# Reading a Nanobody Interface on NifZ

A phenylalanine stands out on this target's binding face, with a tyrosine and a proline close enough for one binder side chain to touch all three. Around this greasy, aromatic patch lie polar and acidic residues. A good binder has to suit both.

The target is the nitrogen fixation protein NifZ from Vibrio, and the binder is a nanobody. Every structure and every outcome below is computed by a model, not measured, so whether any design really binds is unknown.

Target sequence: MYKETRFDVGDQARVVRTVRNDGSFEHGSKKGDCLVEAGAVGFVRSFGYYLQNKVVYRVYFPDVDREIGVKSEELISAELNWHPNPYHLKQEVVLASGLAHHGQLIAKKGDVVTIIRIHRDMDSGELSYQVQFSGRWVWLPLKAIAQGAELDTDVELDTDVKLMAQVG

Starting nanobody: EVQLVESGGGLVQAGGSLRLSCAASGSTSSVIGMGWYRQAPGKQRVVVASINVKGRIYYSNSVKGRFTISRDNAKNTVYLQMNSLKPEDTAVYYCWLYDASNNHYWGQGTQVTVSS

Predicted complex (target, then binder):
């Protein structure tokens, strides 16, 4: 059974990660070259399937005058606000605010935490980061870890804070 | 083959308004998308606004709420109403068109200069 398509011909879609030539794009590009930058907007031309039932879109990007096959999970609607991802996995970052759980402060502004997962909500385009600190794993919004930003209140975590189980 | 001609650019004070027009001439397959891009000196060309075959509209974050794209299908013309202009909007504005036969076209550009 084929997966439902998310875009129609003519829809405007944004690529969420920079696409580089892996050696298969022969014209006007060399292996490793940037074919299109993250955040670029293109027009959906067509779609096909790969691995039997996963959707690939062919998307034309006017900025670079290229038509590129892009997997469905690498696209969001261009109607959504664009939130660039400034961080990477395993990066150590500094908290912009204290973190509270049920009103209890569990981390302070200025504490160093490590990013272990990055999630982009495909319906809102918003980023969330799972960070590890002091034996805990918690999901944070981008604003809680944006260095240089100053918040005047602590960030209250979601009601279902997941504590990191013992590694094993 | 299609030619795109932009008009309506010029010099305007900050806070002012301009209306750009882009007329398509020649014969084309069905239009998939049309839009406006801009290029400031020394910078890459970036999208401002676009409209697709279904009438869906995209605006870049920097212009949302200030600019309005519209299309007159009878005249093969797309418009960009630019309000509350800022010095940062200074650029050459290019009209763009993509059709069902996978052809794409750029206009020659019209200068918009916003003074403080």
């Amino acid at each position: 059974m084929y997966k439902e398509t998310r875009f129609d011909v003519g829809d405007q879609a944004r690529v969420v990660r920079t696409v580089r030539n892996d050696g298969s794009f022969e014209h006007g590009s060399k292996k490793g070259d940037c074919l299109v930058e993250a955040g670029a907007v293109g027009f959906v031309r067509s779609f096909g399937y790969y691995l039997q039932n996963k959707v690939v879109y062919r998307v034309y990007f006017p900025d670079v005058d290229r038509e590129i096959g892009v997997k469905s999970e690498e696209l969001i609607s261009a109607e959504l606000n664009w939130h660039p991802n400034p961080y990477h996995l395993k990066q150590e970052v500094v908290l912009a605010s204290g973190l509270a759980h049920h009103g209890q402060l569990i981390a302070k502004k200025g504490d160093v935490v490590t990013i272990i997962r990055i999630h982009r909500d495909m319906d809102s385009g918003e980023l969330s980061y799972q960070v590890q600190f002091s034996g805990r794993w918690v999901w944070l919004p981008l604003k809680a870890i944006a260095q240089g930003a100053e918040l005047d209140t602590d960030v209250e975590l979601d009601t279902d804070v997941k504590l990191m189980a013992q590694v094993g | 083959e299609v030619q795109l001609v932009e008009s309506g650019g010029g010099l305007v004070q900050a806070g002012g308004s301009l209306r750009l027009s882009c007329a398509a001439s020649g014969s084309t397959s069905s239009v998939i998308g049309m839009g406006w891009y801009r290029q400031a000196p020394g910078k890459q060309r970036v999208v401002v606004a676009s409209i697709n075959v279904k009438g869906r509209i995209y605006y870049s974050n920097s212009v949302k709420g200030r600019f309005t794209i519209s299309r007159d299908n009878a005249k093969n013309t797309v418009y960009l109403q630019m309000n509350s202009l800022k010095p940062e909007d200074t650029a050459v504005y290019y009209c763009w068109l993509y059709d069902a036969s996978n052809n794409h076209y750029w206009g020659q550009g019209t200068q918009v200069t916003v003074s403080s």

Residues are numbered sequentially along each chain. The phenylalanine is Phe43, and its neighbours are Tyr60 and Pro62. Each candidate alters the parent sequence, meaning the best design so far.

## Ser50 and Tyr98, facing Gln12 and Phe43

Problem: The first candidate puts tyrosine in place of Ser50, a CDR2 residue that hydrogen-bonds to the target's Gln12. Does a large aromatic side chain serve here?

Solution: The candidate is predicted to bind more weakly, so the parent sequence stands. The model gives no reliable placement for Tyr50, so its contacts are unknown. Tyrosine is much bulkier than serine, and may simply be too large for this spot.

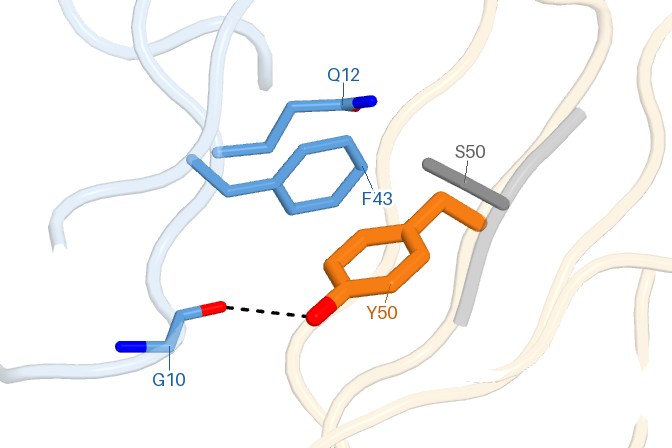
Tyrosine in place of Ser50, near Gly10, Gln12 and Phe43 of the target; the old side chain is gray, the new one orange and the target's residues blue. In every panel, a dashed line is a polar contact in that particular model; a bond that most other predictions lack is treated as absent in the text.

Problem: Tyr98, in CDR3, packs against the target's Phe43 and Tyr60. The next candidate has phenylalanine in place of Tyr98, which removes only a hydroxyl. Does that matter?

Solution: The prediction hardly moves, and the parent sequence is kept. Phe98's position is uncertain, but it retains the aromatic ring, which is probably the part that counts against Phe43 and Tyr60.

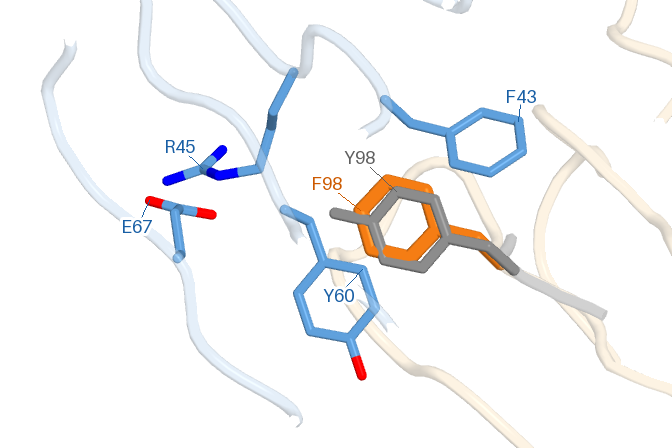
Phenylalanine in place of Tyr98, near Phe43, Arg45, Tyr60 and Glu67 of the target.

Problem: Back at Ser50, with its hydrogen bond to Gln12, this candidate places arginine in place of Ser50. Does a long, charged side chain do well?

Solution: It comes out behind in the prediction, and Ser50 stays. Arg50 cannot be placed with confidence either. Like tyrosine, arginine is far larger than serine, so size again looks like a plausible obstacle.

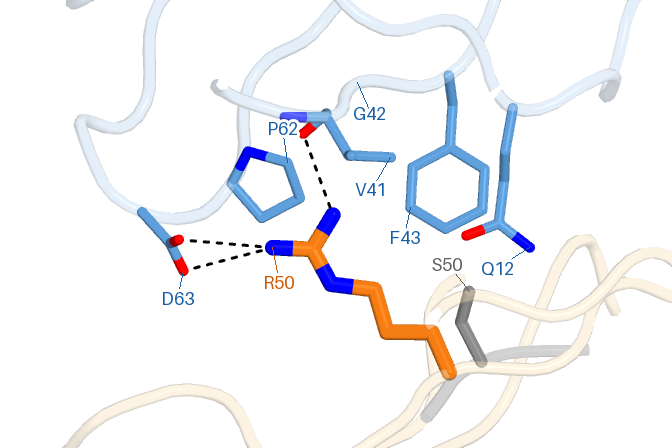
Arginine in place of Ser50, near Gln12, Val41, Gly42, Phe43, Pro62 and Asp63 of the target.

## The acidic edge and the aromatic patch

Problem: Lys54, in CDR2, forms a salt bridge with the target's Asp8. The candidate has asparagine in place of Lys54, giving up the positive charge. What does that cost?

Solution: Almost nothing in the prediction, though nothing is gained and the change is dropped. Asn54 makes only slight contact with Val9 and Asp11. Meanwhile the binder's Arg56 picks up a salt bridge with Asp11, which may compensate for the lost charge pair.

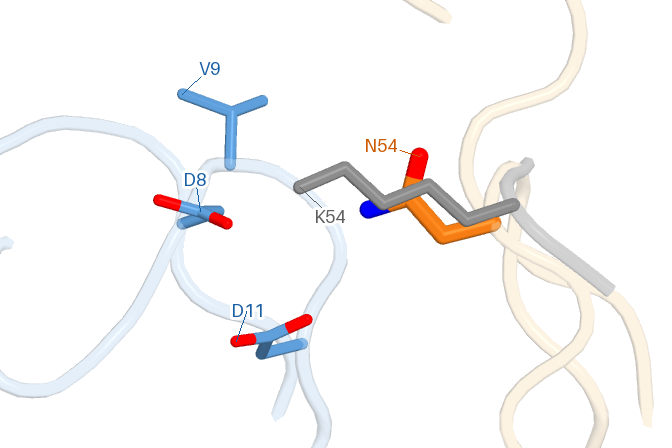
Asparagine in place of Lys54, near Asp8, Val9 and Asp11 of the target.

Problem: Trp96, in CDR3, packs on Phe43, Tyr60 and Pro62 of the target. The candidate puts phenylalanine in place of Trp96. Is a smaller ring enough?

Solution: This change is predicted to stabilize the complex, and Phe96 joins the parent sequence. It packs on the same three residues, so the contacts alone do not explain the gain. Perhaps a less bulky ring fits the patch better.

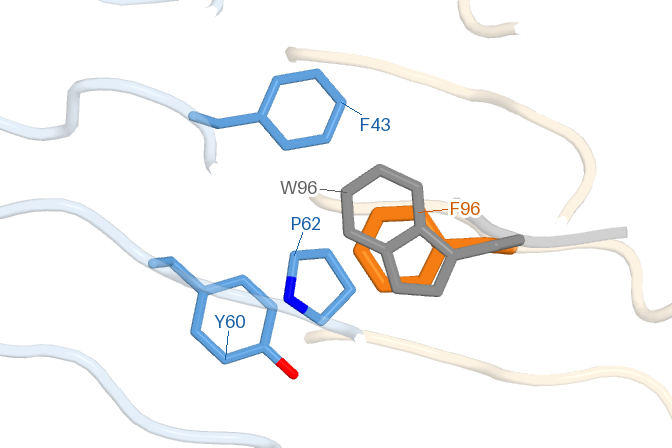
Phenylalanine in place of Trp96, near Phe43, Tyr60 and Pro62 of the target.

Problem: In the current parent, Arg56 of CDR2 forms a salt bridge with the target's Asp11. The candidate has tyrosine in place of Arg56. Can a ring replace this flexible, charged chain?

Solution: The change is predicted to destabilize the complex strongly, and Arg56 remains. The model settles on no clear position for Tyr56, so the cause is open. A broad aromatic ring may be a poor match for such polar surroundings.

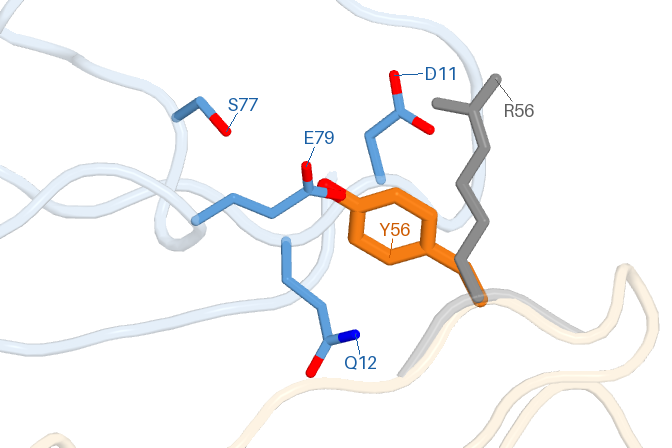
Tyrosine in place of Arg56, laid onto the earlier design's pose, near Asp11, Gln12, Ser77 and Glu79 of the target.

## CDR2, CDR1 and the aromatic patch

Problem: Tyr58, in CDR2, packs on the target's Val41 and Ala78. The candidate swaps in leucine in place of Tyr58. Does the spot need an aromatic ring?

Solution: Apparently not, since the two designs come out about level, and the parent sequence is unchanged. Leu58 still packs on Val41 and Ala78 and adds Gln12. Both neighbours it keeps are nonpolar, which likely suits a greasy side chain.

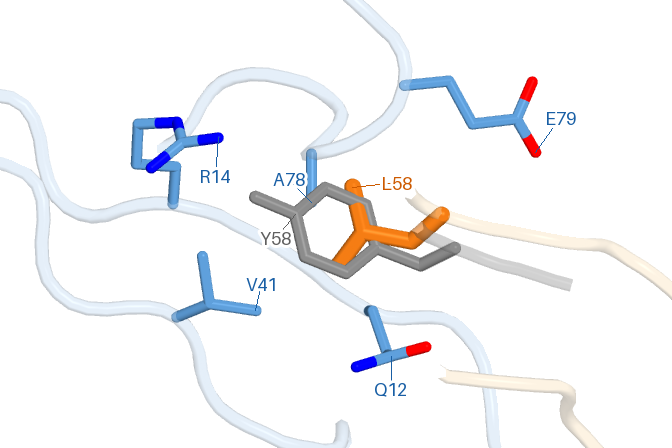
Leucine in place of Tyr58, near Gln12, Arg14, Val41, Ala78 and Glu79 of the target.

Problem: Tyrosine in place of Ser50 returns, this time in a parent carrying Phe96. Ser50 still hydrogen-bonds to Gln12. Does the new background alter the answer?

Solution: It does not: the candidate is again predicted to bind more weakly, and Ser50 is retained. Tyr50 still has no dependable position, and excess bulk remains a reasonable guess.

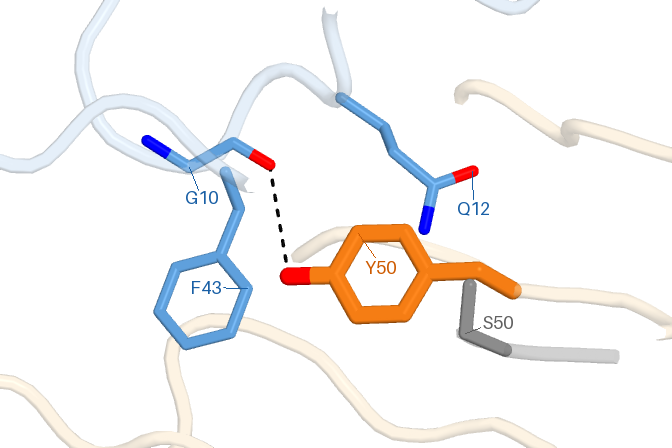
Tyrosine in place of Ser50, in the later parent, near Gly10, Gln12 and Phe43 of the target.

Problem: This candidate makes two changes: tyrosine in place of Ile32 and valine in place of Phe96. Ile32, in CDR1, only grazes Val9, Gly10 and Arg45 of the target, while Phe96 packs on Phe43, Tyr60 and Pro62. How does the pair fare?

Solution: Far behind in the prediction, so neither change is kept. Neither new side chain is placed reliably, and the two effects cannot be separated. Valine does lack the aromatic ring that Phe96 offers the patch, which may contribute.

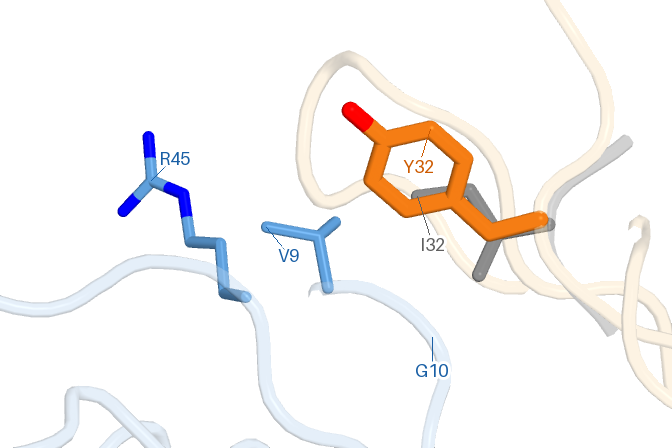
Tyrosine in place of Ile32, near Val9, Gly10 and Arg45 of the target.

Problem: Another pair: tryptophan in place of Phe96, restoring the starting residue, and serine in place of His104. Phe96 packs on Phe43, Tyr60 and Pro62; His104, also in CDR3, packs on and hydrogen-bonds to Tyr60 and Asp65. What does the pair do?

Solution: It is predicted to destabilize the complex, and both changes are dropped. That agrees with tryptophan's earlier showing at position 96, but serine's share is unknown, and neither new side chain has a trustworthy position.

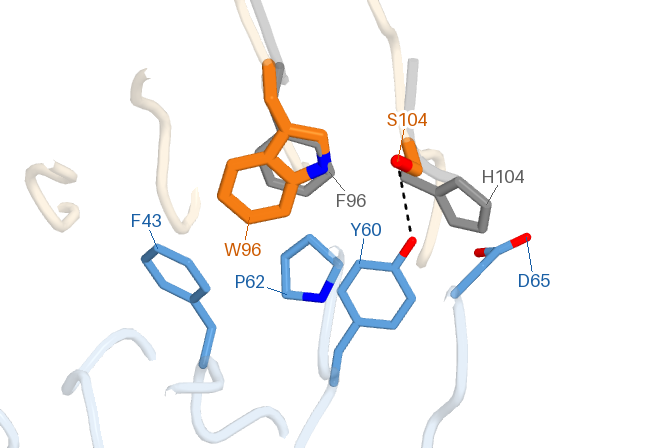
Tryptophan in place of Phe96 and serine in place of His104, near Phe43, Tyr60, Pro62 and Asp65 of the target.

## The CDR2 flank and CDR3 near Arg45

Problem: Here alanine stands in place of Tyr58 and valine in place of His104. Tyr58 packs on Val41 and Ala78; His104 packs on and hydrogen-bonds to Tyr60 and Asp65. Both changes shrink the side chain. What follows?

Solution: The pair is predicted to bind much more tightly, and both changes enter the parent sequence. Direct contacts shrink: Ala58 packs on Ala78 alone, Val104 on Tyr60 alone, and Phe96 no longer packs on Tyr60. Yet Ser50's backbone and Asn52 both gain hydrogen bonds to Gln12. Smaller side chains may let these neighbours settle closer, though neither change can be credited separately.

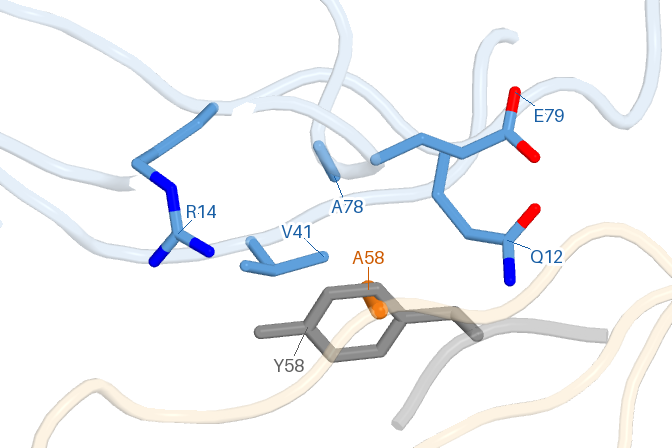
Alanine in place of Tyr58, near Gln12, Arg14, Val41, Ala78 and Glu79 of the target.

Problem: Asn102, in CDR3, packs on and hydrogen-bonds to the target's Arg45. The candidate has glycine in place of Asn102, removing the side chain altogether. Is it missed?

Solution: Hardly, as the prediction is about even and the parent sequence stays put. Gly102 keeps only a trace of contact with Arg45, suggesting that Asn102's hydrogen bond adds little here.

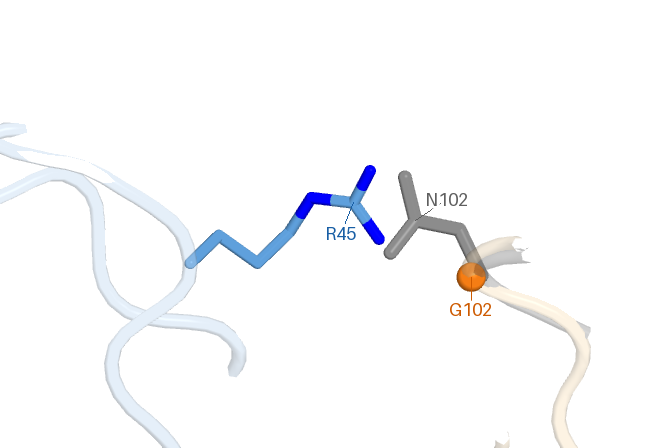
Glycine in place of Asn102, near Arg45 of the target.

Problem: Tyr98 now packs on Phe43, Arg45 and Tyr60, and hydrogen-bonds to Arg45. The candidate has arginine in place of Tyr98. Does a positive charge belong here?

Solution: The candidate comes out far behind in the prediction, and Tyr98 is kept. Arg98 has no convincing position, but it would lose the aromatic ring and bring a positive charge towards the target's own Arg45, a likely source of repulsion.

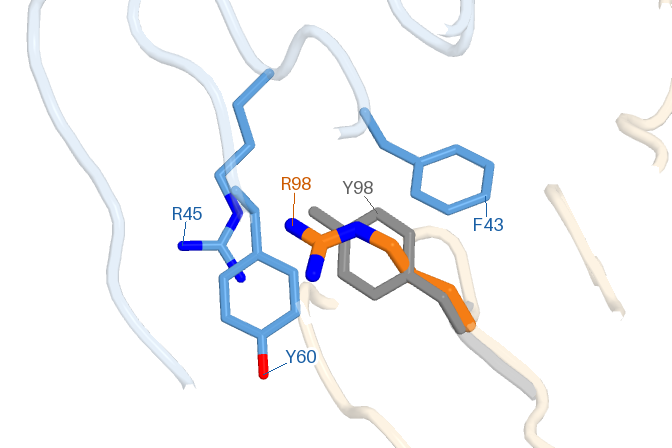
Arginine in place of Tyr98, laid onto the earlier design's pose, near Phe43, Arg45 and Tyr60 of the target.

## The Glu79 side of CDR2

Problem: Ile57, in CDR2, makes only light contact with Gln12, Ala78 and Glu79 of the target. The candidate has glutamate in place of Ile57. Can so marginal a position matter?

Solution: It seems so: the complex is predicted to bind more weakly, and Ile57 stays. Glu57 still grazes Gln12 and Glu79, but hydrogen bonds from Ser50's backbone and Asn52 to Gln12 disappear, as does Arg56's salt bridge with Asp11. A charge in place of a greasy side chain may unsettle these neighbours.

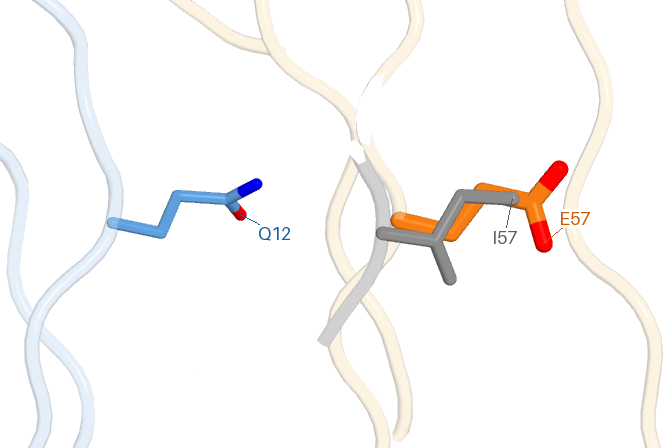
Glutamate in place of Ile57, near Gln12 of the target.

Problem: Two changes come together: arginine in place of Ile57, and serine in place of Asn102. Ile57 lightly touches Gln12, Ala78 and Glu79; Asn102 packs on and hydrogen-bonds to Arg45. Does the pair help?

Solution: No, it is predicted to bind far more weakly, and neither change is carried forward. Arg57 just grazes Glu79, while Ser102 hydrogen-bonds to Arg45 and Glu67. Asn52 and Arg56's backbone lose hydrogen bonds to Gln12, and Tyr37 no longer packs on Asp63. Other contacts appear, so the tally does not fully explain the size of the drop, nor say which change is responsible.

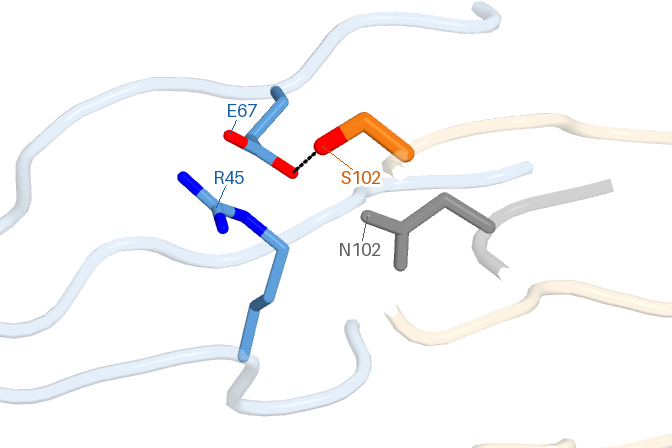
Serine in place of Asn102, near Arg45 and Glu67 of the target.

Problem: Arg56 now forms a salt bridge with Asp11, packs on Glu79, and hydrogen-bonds to Gln12 through its backbone. The candidate has serine in place of Arg56. Is a small, uncharged side chain sufficient?

Solution: The change comes out ahead in the prediction, and Ser56 is carried forward. It loses the salt bridge but keeps the backbone hydrogen bond and the packing, and adds a hydrogen bond to Glu79. Ala58 also regains packing on Val41, though Asn52 loses its hydrogen bond to Gln12. A compact polar side chain probably suits this polar spot.

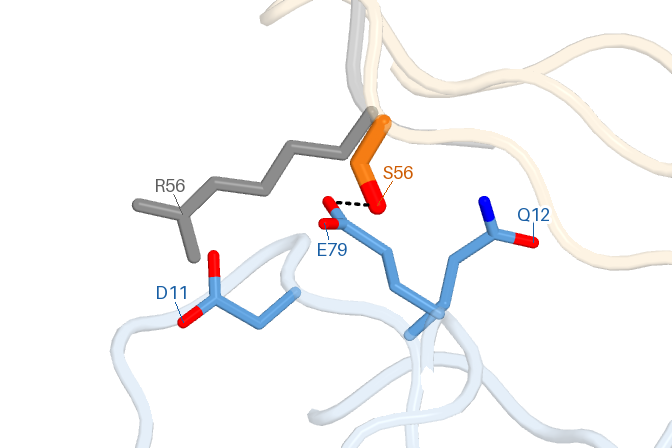
Serine in place of Arg56, near Asp11, Gln12 and Glu79 of the target.

## What this target wants from a binder

The best design overall combines Phe96, Ala58, Val104 and Ser56, and is predicted to bind far more tightly than the starting nanobody. Confidence in its modelled interface is moderate.

Final nanobody: EVQLVESGGGLVQAGGSLRLSCAASGSTSSVIGMGWYRQAPGKQRVVVASINVKGSIAYSNSVKGRFTISRDNAKNTVYLQMNSLKPEDTAVYYCFLYDASNNVYWGQGTQVTVSS

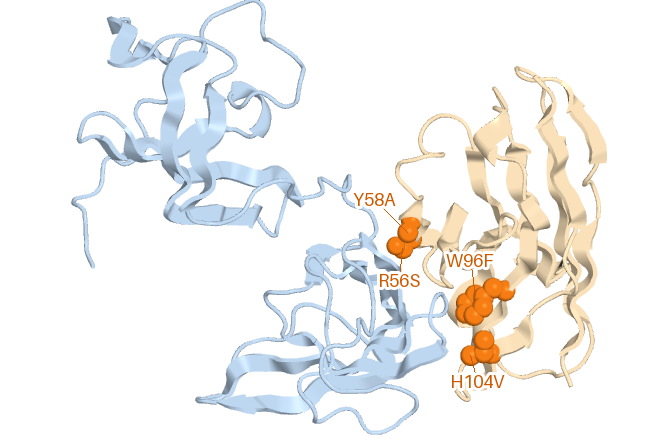
The whole final complex, with the target pale blue, the binder pale orange and the side chains that differ from the start as orange spheres.

At the aromatic patch, the predictions favor phenylalanine at position 96 over tryptophan, and an aromatic ring at 98, where tyrosine and phenylalanine fare alike. Arginine at 98 is best avoided.

Beside Gln12, they favor a small serine at position 50; tyrosine and arginine both fall behind. Near Glu79, position 56 does best with serine and badly with tyrosine. Position 58 faces Val41 and Ala78 and accepts nonpolar side chains: leucine matches tyrosine, and alanine belongs to the strongest pair. Valine at 104 shares that credit, so neither is proven alone.

Charge at position 57 looks unwise, although arginine was tried there only alongside another change. Lys54 pairs with Asp8 and Asp11 in the final model, yet asparagine did about as well in the starting design. Position 102 tolerates glycine. Position 32 remains unresolved, and contacts such as Asn52 with Gly10 and Asn61 with Trp82 were never tested by substitution.